# Mutating a nanobody against an SRPBCC family protein from Hoeflea

The nanobody covers a surface where two helices of the target, a Hoeflea protein of the SRPBCC family, meet proline-rich loops and the edge of a strand. Valines, alanines and prolines make much of this surface nonpolar, with polar and charged groups scattered among them. All structures and binding effects described here are computed, and none is measured.

Target sequence, possibly one domain of the protein: MGSRNDAPRPSLKVFVNAAPVAVFSVLSDMENRASFLSSVRRVIKVQPLPVEAGTSVREKRAIGTVFSRSFRIVEYRPPDYIAFSQRWLGLPIRLEITLRDERGGTLVTAHVASYPMAALRPIVRLIAAHWLRQWENDLSDIKRHVEPRANPAWREKLQDRQSSGPSGGSRRPSK

Starting nanobody: DVQLQASGGGSVQAGGSLRLSCVASQNIDDFVWMGWYRQVPGSQRERVALISKGYTLYAGSVEGRFTISRDNAKNSIYLQMNNLKPEDSAVYYCRAEGRSGYWGQGTQVTVSS

Here is the predicted structure of the unmutated complex.
Amino acid sequence: MGSRNDAPRPSLKVFVNAAPVAVFSVLSDMENRASFLSSVRRVIKVQPLPVEAGTSVREKRAIGTVFSRSFRIVEYRPPDYIAFSQRWLGLPIRLEITLRDERGGTLVTAHVASYPMAALRPIVRLIAAHWLRQWENDLSDIKRHVEPRANPAWREKLQDRQSSGPSGGSRRPSK
Amino acid sequence: DVQLQASGGGSVQAGGSLRLSCVASQNIDDFVWMGWYRQVPGSQRERVALISKGYTLYAGSVEGRFTISRDNAKNSIYLQMNNLKPEDSAVYYCRAEGRSGYWGQGTQVTVSS
């Protein structure tokens, strides 16, 4: 039985100005990660699809390594909770992401779960700090991707281009 | 148990349009989201578009050409597909995401060059 007196788990929080369902739908879009995450060069395999608990993702990262990496979704509860497991130096480490509706936007909280083997907790904390730094960059990319697409003005601009084509806009005088 | 009835597929020439419909057996506000997926034989299903109350999302390959919409009174969602290309040819499936995921029957879309 784990101790309730463990040190606080490493975490990060990011606010995204979009509803939780919008944020979750991008966060869970595993096969298209390379299109919105600057850290991902290519997604190699996602199995099984559609995304669910048990889905594994293999991808090539863009920065800091030539190696592919794999992780697995261990919990999948749209629109407010998803959890991942990834091996780091052979250690399976769990990261949990919670999405909470806050005043029309989403507070995204990512944290690394407590590691059951106490002797490994110091090294797991160092790995967690590194992993959460990667997630901070990824969540920033997700925020940049989702916020315009959740904006009604952006949808209206897209519809205008669809109906009128790519012709140049008319000028409007200042009032 | 939720039933989803998809329709509206067919054959069109490149540059043409089609509108897919999906009727749910219950109020669509009960779902977290609904969406359209497509599958070419031998490939995995891929997400094309999804919709929830006040939010839509599209795959990059269809952004600007496809429009998803919903009609709560008819418990339905729609996919308007404009400027269709041969690579849009696939079986299209409607999905509702809630406590479980539900699938509709596929409807074939074929775009000839």

Numbering runs sequentially along each chain and follows no antibody scheme. In the starting model, Val32 and Trp33 of the nanobody's CDR1 lie against the target's first helix and its Pro78–Pro79 loop. CDR2 reaches across both helices, while framework residues Gln44, Arg47 and Glu63 supply polar contacts. Each variant is made from the best design so far and compared with it.

## G54Y

G54Y, in CDR2, is predicted to weaken binding and is dropped. Gly54 has no steady contact with the target, and with tyrosine there the complex cannot be placed reliably. The loop may accommodate a bulky ring poorly.

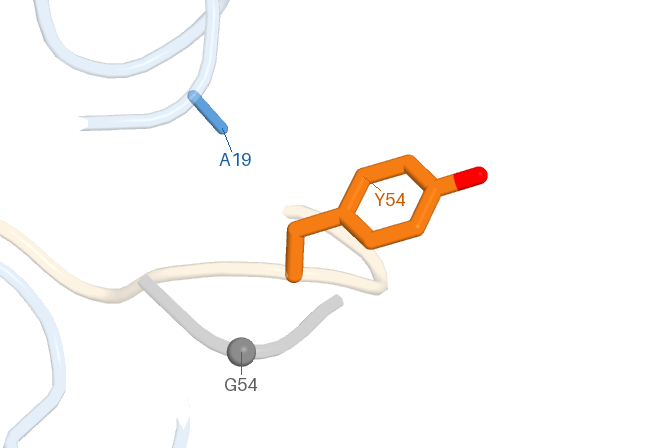
G54Y near target Ala19, with the old side chain gray, the new one orange and target residues blue, as in all close-ups. These views use one predicted model apiece and draw its polar contacts as dashes; some don't hold up in repeat predictions, and the text doesn't count them.

## V32P and W33F

Together, V32P and W33F are expected to hurt, and neither is kept. Val32 rests on target Pro78 and Pro79, and Trp33 covers target Val21, Phe24, Ser25 and Pro78. The variant has no dependable pose. Proline restricts the backbone and phenylalanine offers a smaller ring, so either could be responsible.

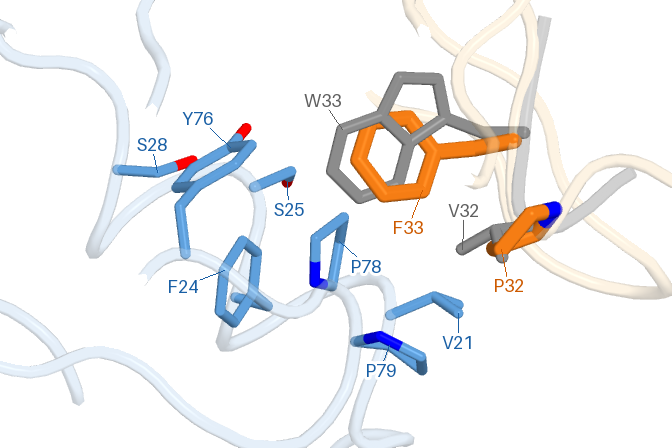
V32P and W33F with target Val21, Phe24, Ser25, Pro78 and Pro79.

## G98T

Predicted affinity rises with G98T, which gives a new best design. Neither residue at this CDR3 position touches the target steadily. Elsewhere, the nanobody's Gln44 gains contact with target Pro48, while its Leu57 loses target Val26. Threonine may stiffen the loop, but the contacts do not explain the gain.

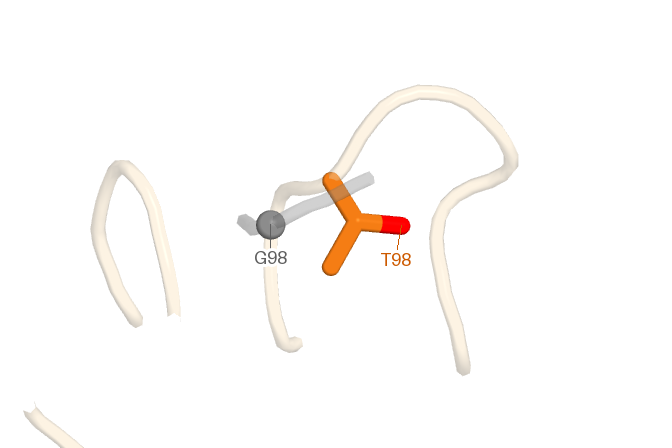
G98T, with no target residue close enough to be drawn.

## S52N

S52N brings a large predicted loss and is discarded. Ser52, in CDR2, sits against target Val21, and the asparagine variant yields no trustworthy pose. An amide is probably costly to bury against valine, which cannot hydrogen-bond through its side chain.

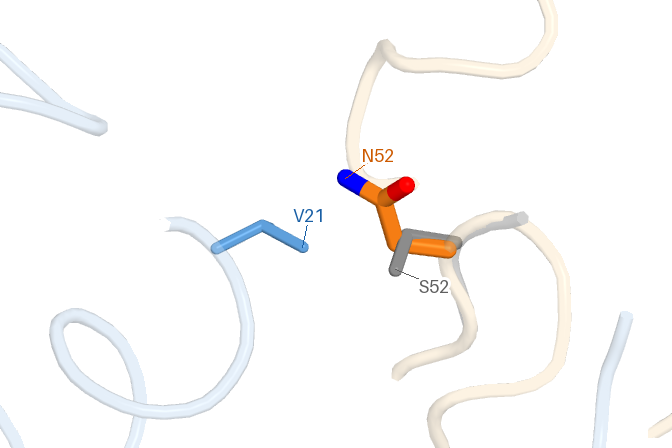
S52N beside target Val21, with the variant laid onto the earlier design's pose.

## S52D and L57I

The variant carrying S52D and L57I is predicted to bind far more weakly and is set aside. Asp52 still meets target Val21, placing a charge against a nonpolar group. CDR2 position 57 moves from target Ser25 to Ala22, and in the shifted pose the nanobody's Gln44 loses contacts with target Pro48 and Leu49. The aspartate is a plausible cause, given S52N, although the mutations are not separated.

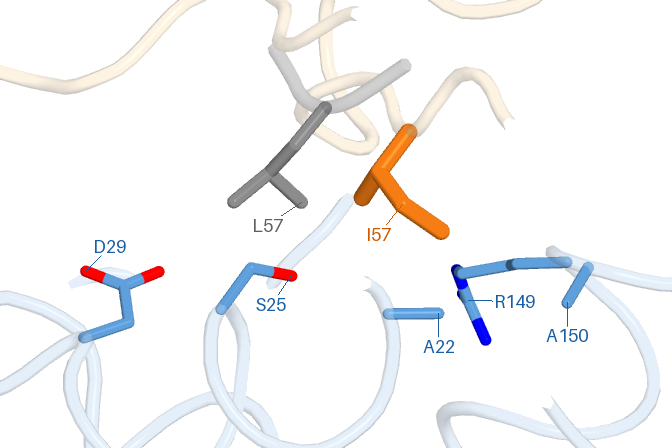
L57I near target Ala22, Ser25 and Asp29.

## I51N, S52L and Y58L

I51N, S52L and Y58L leave predicted affinity about level and are not adopted. CDR2 positions 51 and 58 have no steady target contact before or after. Leu52 touches target Ala22 as well as Val21, but the pose shifts, separating the nanobody's Leu50 from target Ser25 and breaking Gln44's hydrogen bond to the target's Leu49 backbone. Leucine's acceptance suggests that polarity matters more than size at position 52.

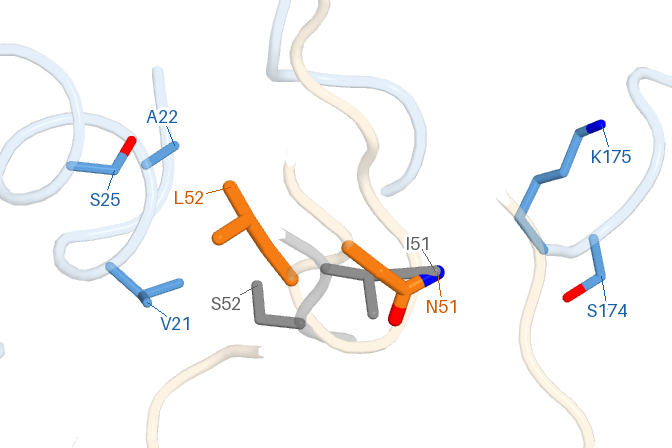
S52L and I51N near target Val21, Ala22 and Ser25.

## I51V

I51V makes little predicted difference, so Ile51 stays. Neither side chain engages the target steadily, and a new contact between the nanobody's Arg95 and target Pro50 brings no evident benefit.

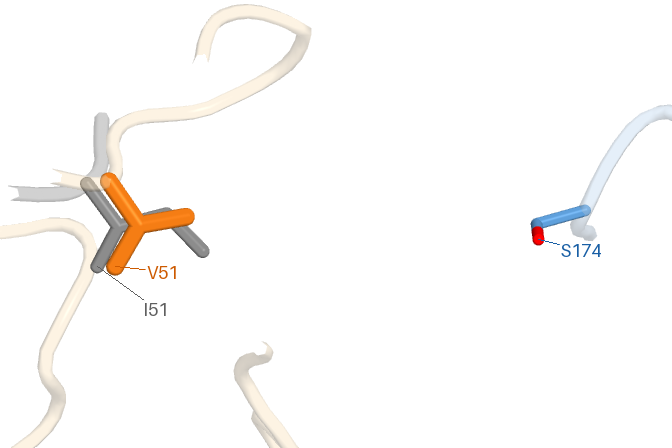
I51V near target Ser174.

## K53G, G54D and Y55F

K53G, G54D and Y55F are predicted to strengthen binding, and all are carried forward. Position 53 remains without steady contact. Gly54 only grazes target Lys175, whereas Asp54 forms a backbone hydrogen bond with target Arg155. Phe55 keeps the tyrosine's contacts with target Ala22, Val146, Arg149 and Ala150, so the hydroxyl appears dispensable. Removing a lysine and adding an aspartate may also suit the nearby target arginines, but no single mutation can be credited.

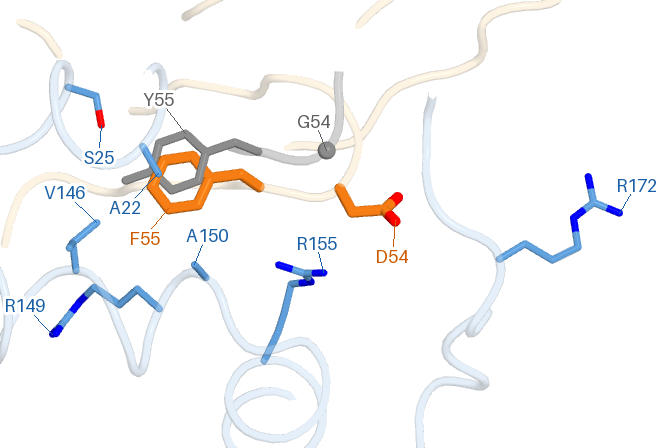
Y55F and G54D with target Ala22, Val146, Arg149, Ala150 and Arg155.

## L57M and T98I

Predicted affinity falls sharply with L57M and T98I, and both are dropped. Leu57 now spans target Ser25 and Val26, while methionine retains only Val26. Ile98, like the threonine, just brushes target Pro78. The pose moves and the salt bridge from the nanobody's Glu63 to target Arg149 disappears, which may account for part of the loss.

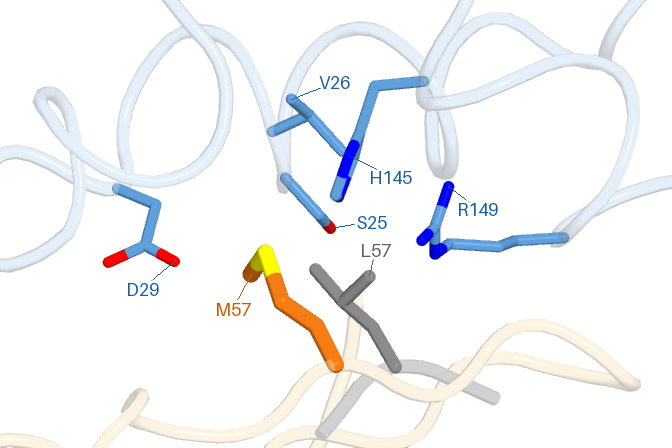
L57M near target Ser25, Val26 and Arg149.

## V32D, S52P and T56S

V32D, S52P and T56S are expected to hurt considerably and are not retained. Asp32 makes only glancing contact with the target prolines that valine covers. Pro52 touches target Val21 and Ala22, and position 56 stays marginal. The nanobody's Trp33 trades target Val21 for Pro78, its Leu50 loses Ser25, and its Glu97 loses Pro78. A charge on the proline patch or a constrained CDR2 backbone could each contribute.

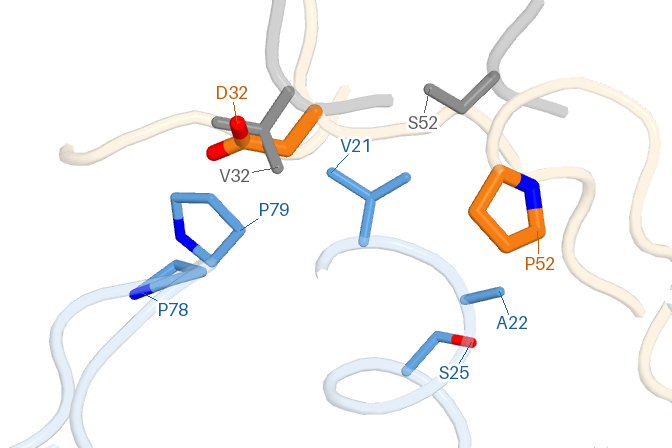
V32D and S52P with target Val21, Ala22, Pro78 and Pro79.

## W33Q

W33Q is predicted to weaken binding greatly, so tryptophan remains. Its ring covers target Val21, Phe24 and Ser25, whereas glutamine offers only a hydrogen bond to Ser25. The nanobody's Arg47 also loses its bond to that serine's backbone. The new polar contact seems a poor substitute for broad packing.

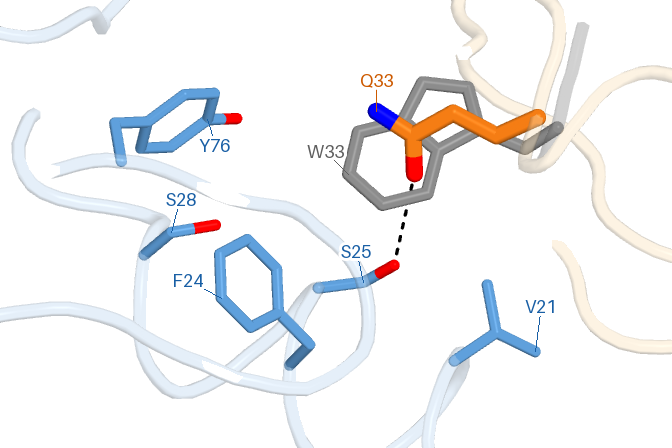
W33Q against target Val21, Phe24 and Ser25.

## L50K, D54G and R99Y

Combining L50K, D54G and R99Y gives a predicted loss, and the variant is abandoned. Lys50, in CDR2, still touches target Ser25, but Gly54 lacks the bond to target Arg155. In CDR3, Tyr99 packs against target Arg77, removing a close pairing of positive charges. Any benefit seems outweighed, since the pose shifts and the nanobody loses both Arg47's bond to target Ser25 and Glu63's salt bridge to target Arg149.

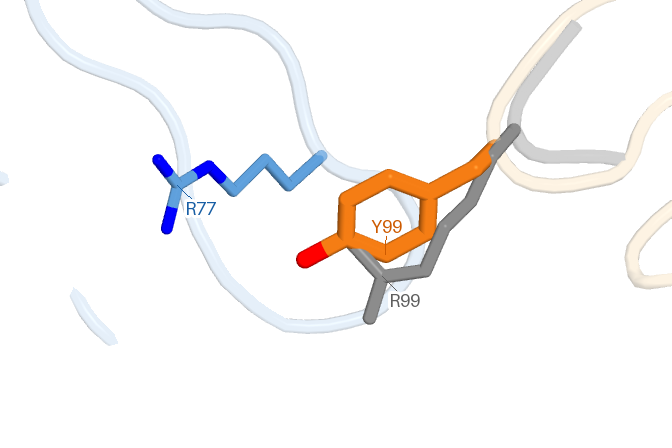
R99Y beside target Arg77.

## L50I and S52A

With L50I and S52A, the nanobody is predicted to bind more tightly, and this becomes the best design so far. The partners are unchanged, with Ile50 on target Ser25 and Ala52 on target Val21. Losing a hydroxyl beside valine fits the earlier results at position 52, though isoleucine's shape could equally contribute.

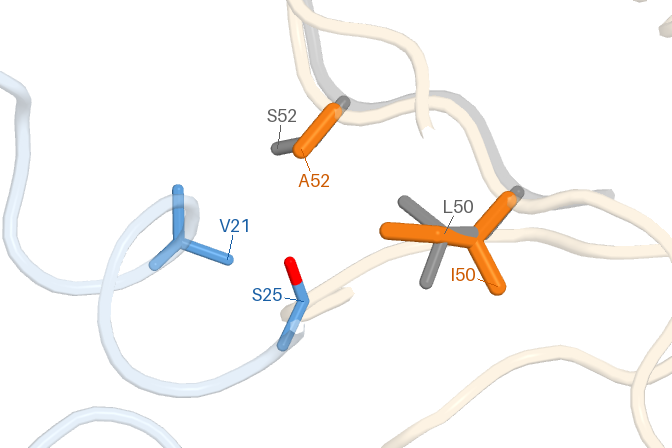
L50I and S52A with target Val21 and Ser25.

## Y58F

Y58F is predicted to be roughly neutral and is not taken up. Neither ring contacts the target steadily, so the hydroxyl probably has little role in the interface.

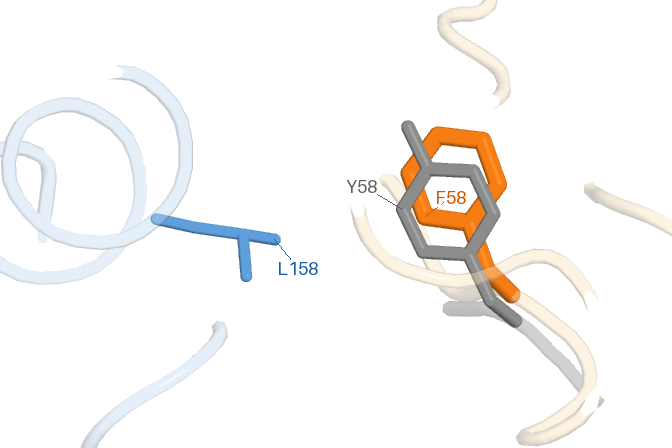
Y58F near target Leu158.

## V32A, Y58F and G101S

A steep predicted loss follows V32A, Y58F and G101S, and none is kept. Ala32 barely reaches target Val21 and Pro78, giving up valine's hold on the prolines. Phe58 skims target Arg149, and Ser101 in CDR3 meets target Pro50. As the pose shifts, the nanobody's Trp33 exchanges target Val21 for Pro78, Gln44 loses Pro48, and Leu57 loses Val26. Because Y58F alone changes little, V32A or G101S is the likelier cause.

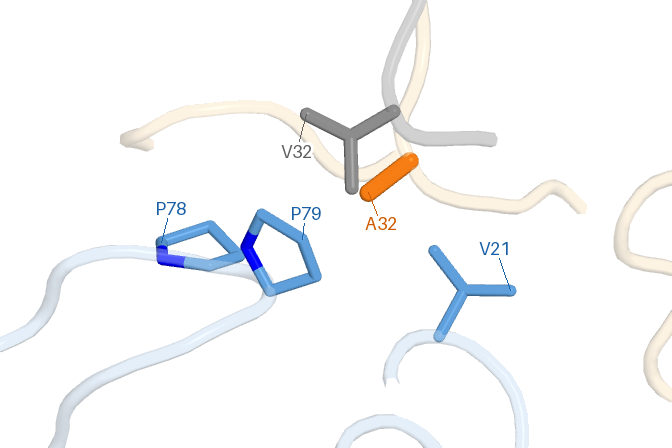
V32A with target Val21, Pro78 and Pro79.

## W33Q

Made in the current background, W33Q is again expected to hurt and is rejected. Packing on target Val21, Phe24 and Ser25 once more gives way to a hydrogen bond with Ser25. No other contact is lost this time, which points to the ring's own contribution.

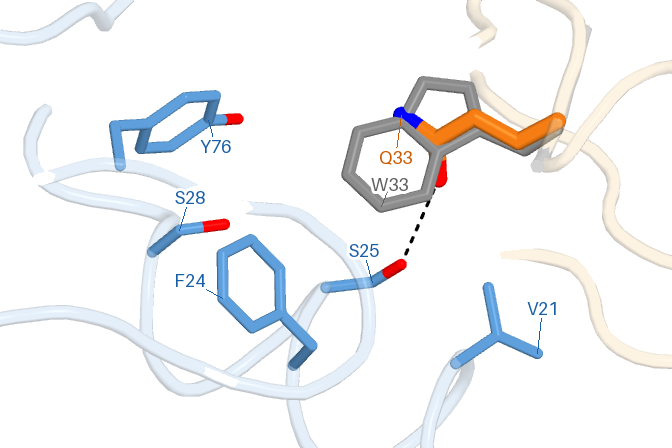
W33Q beside target Val21, Phe24 and Ser25.

## F55Y and A59D

The variant with F55Y and A59D is predicted to bind much more weakly and is discarded. Tyr55 leaves the site between the helices for target Ala19, while CDR2 position 59 swaps a faint contact with target Asn32 for one with Arg149. New contacts form in the shifted pose, but the nanobody's Tyr37 loses target Pro50, and Gln44 loses Val46 and Pro48. Tyrosine occupies the original site in earlier designs, so its hydroxyl alone is an unconvincing explanation.

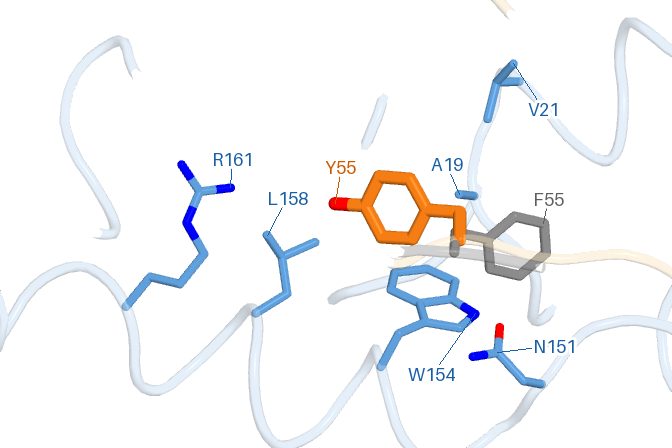
F55Y near target Ala19, Val21 and Trp154, with the old binder laid onto the new pose.

## The resulting design

The best design overall carries L50I, S52A, K53G, G54D, Y55F and G98T. It has a confidently modelled interface and is predicted to bind far more tightly than the starting nanobody.

Final sequence: DVQLQASGGGSVQAGGSLRLSCVASQNIDDFVWMGWYRQVPGSQRERVAIIAGDFTLYAGSVEGRFTISRDNAKNSIYLQMNNLKPEDSAVYYCRAETRSGYWGQGTQVTVSS

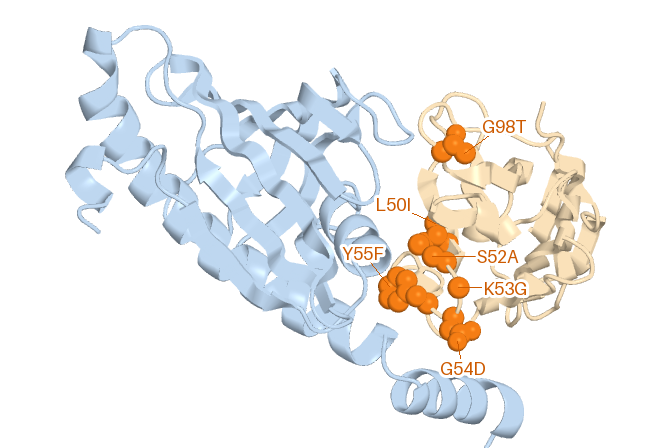
The final complex, with the target pale blue, the nanobody pale orange and side chains that differ from the start as orange spheres.

## What the predictions favor

This target favors nonpolar coverage of its helices and proline loop. The nanobody's Trp33 supplies a broad ring over target Val21, Phe24 and Ser25, and Val32 supplies branched packing on Pro78 and Pro79. In CDR2, the preferred combination places Ile50 on target Ser25, Ala52 on Val21, Leu57 across Ser25 and Val26, and aromatic Phe55 between the helices. Gly53, Asp54 and Thr98 accompany predicted gains, though only threonine's benefit is isolated.

The framework contacts appear worth preserving: Gln44 with the target's Val46 and Leu49 backbone, Arg47 with Ser25 and Asp29, Glu63 with Arg149, and Tyr37 and Trp103 on Pro50. Positions 51 and 58 tolerate conservative changes.

The predictions argue against glutamine at 33, asparagine at 52 and tyrosine at 54. From combined mutations, they also caution against replacing Val32 or Leu57, putting aspartate or proline at 52, and gaining a local contact at the cost of shifting the pose away from its framework contacts.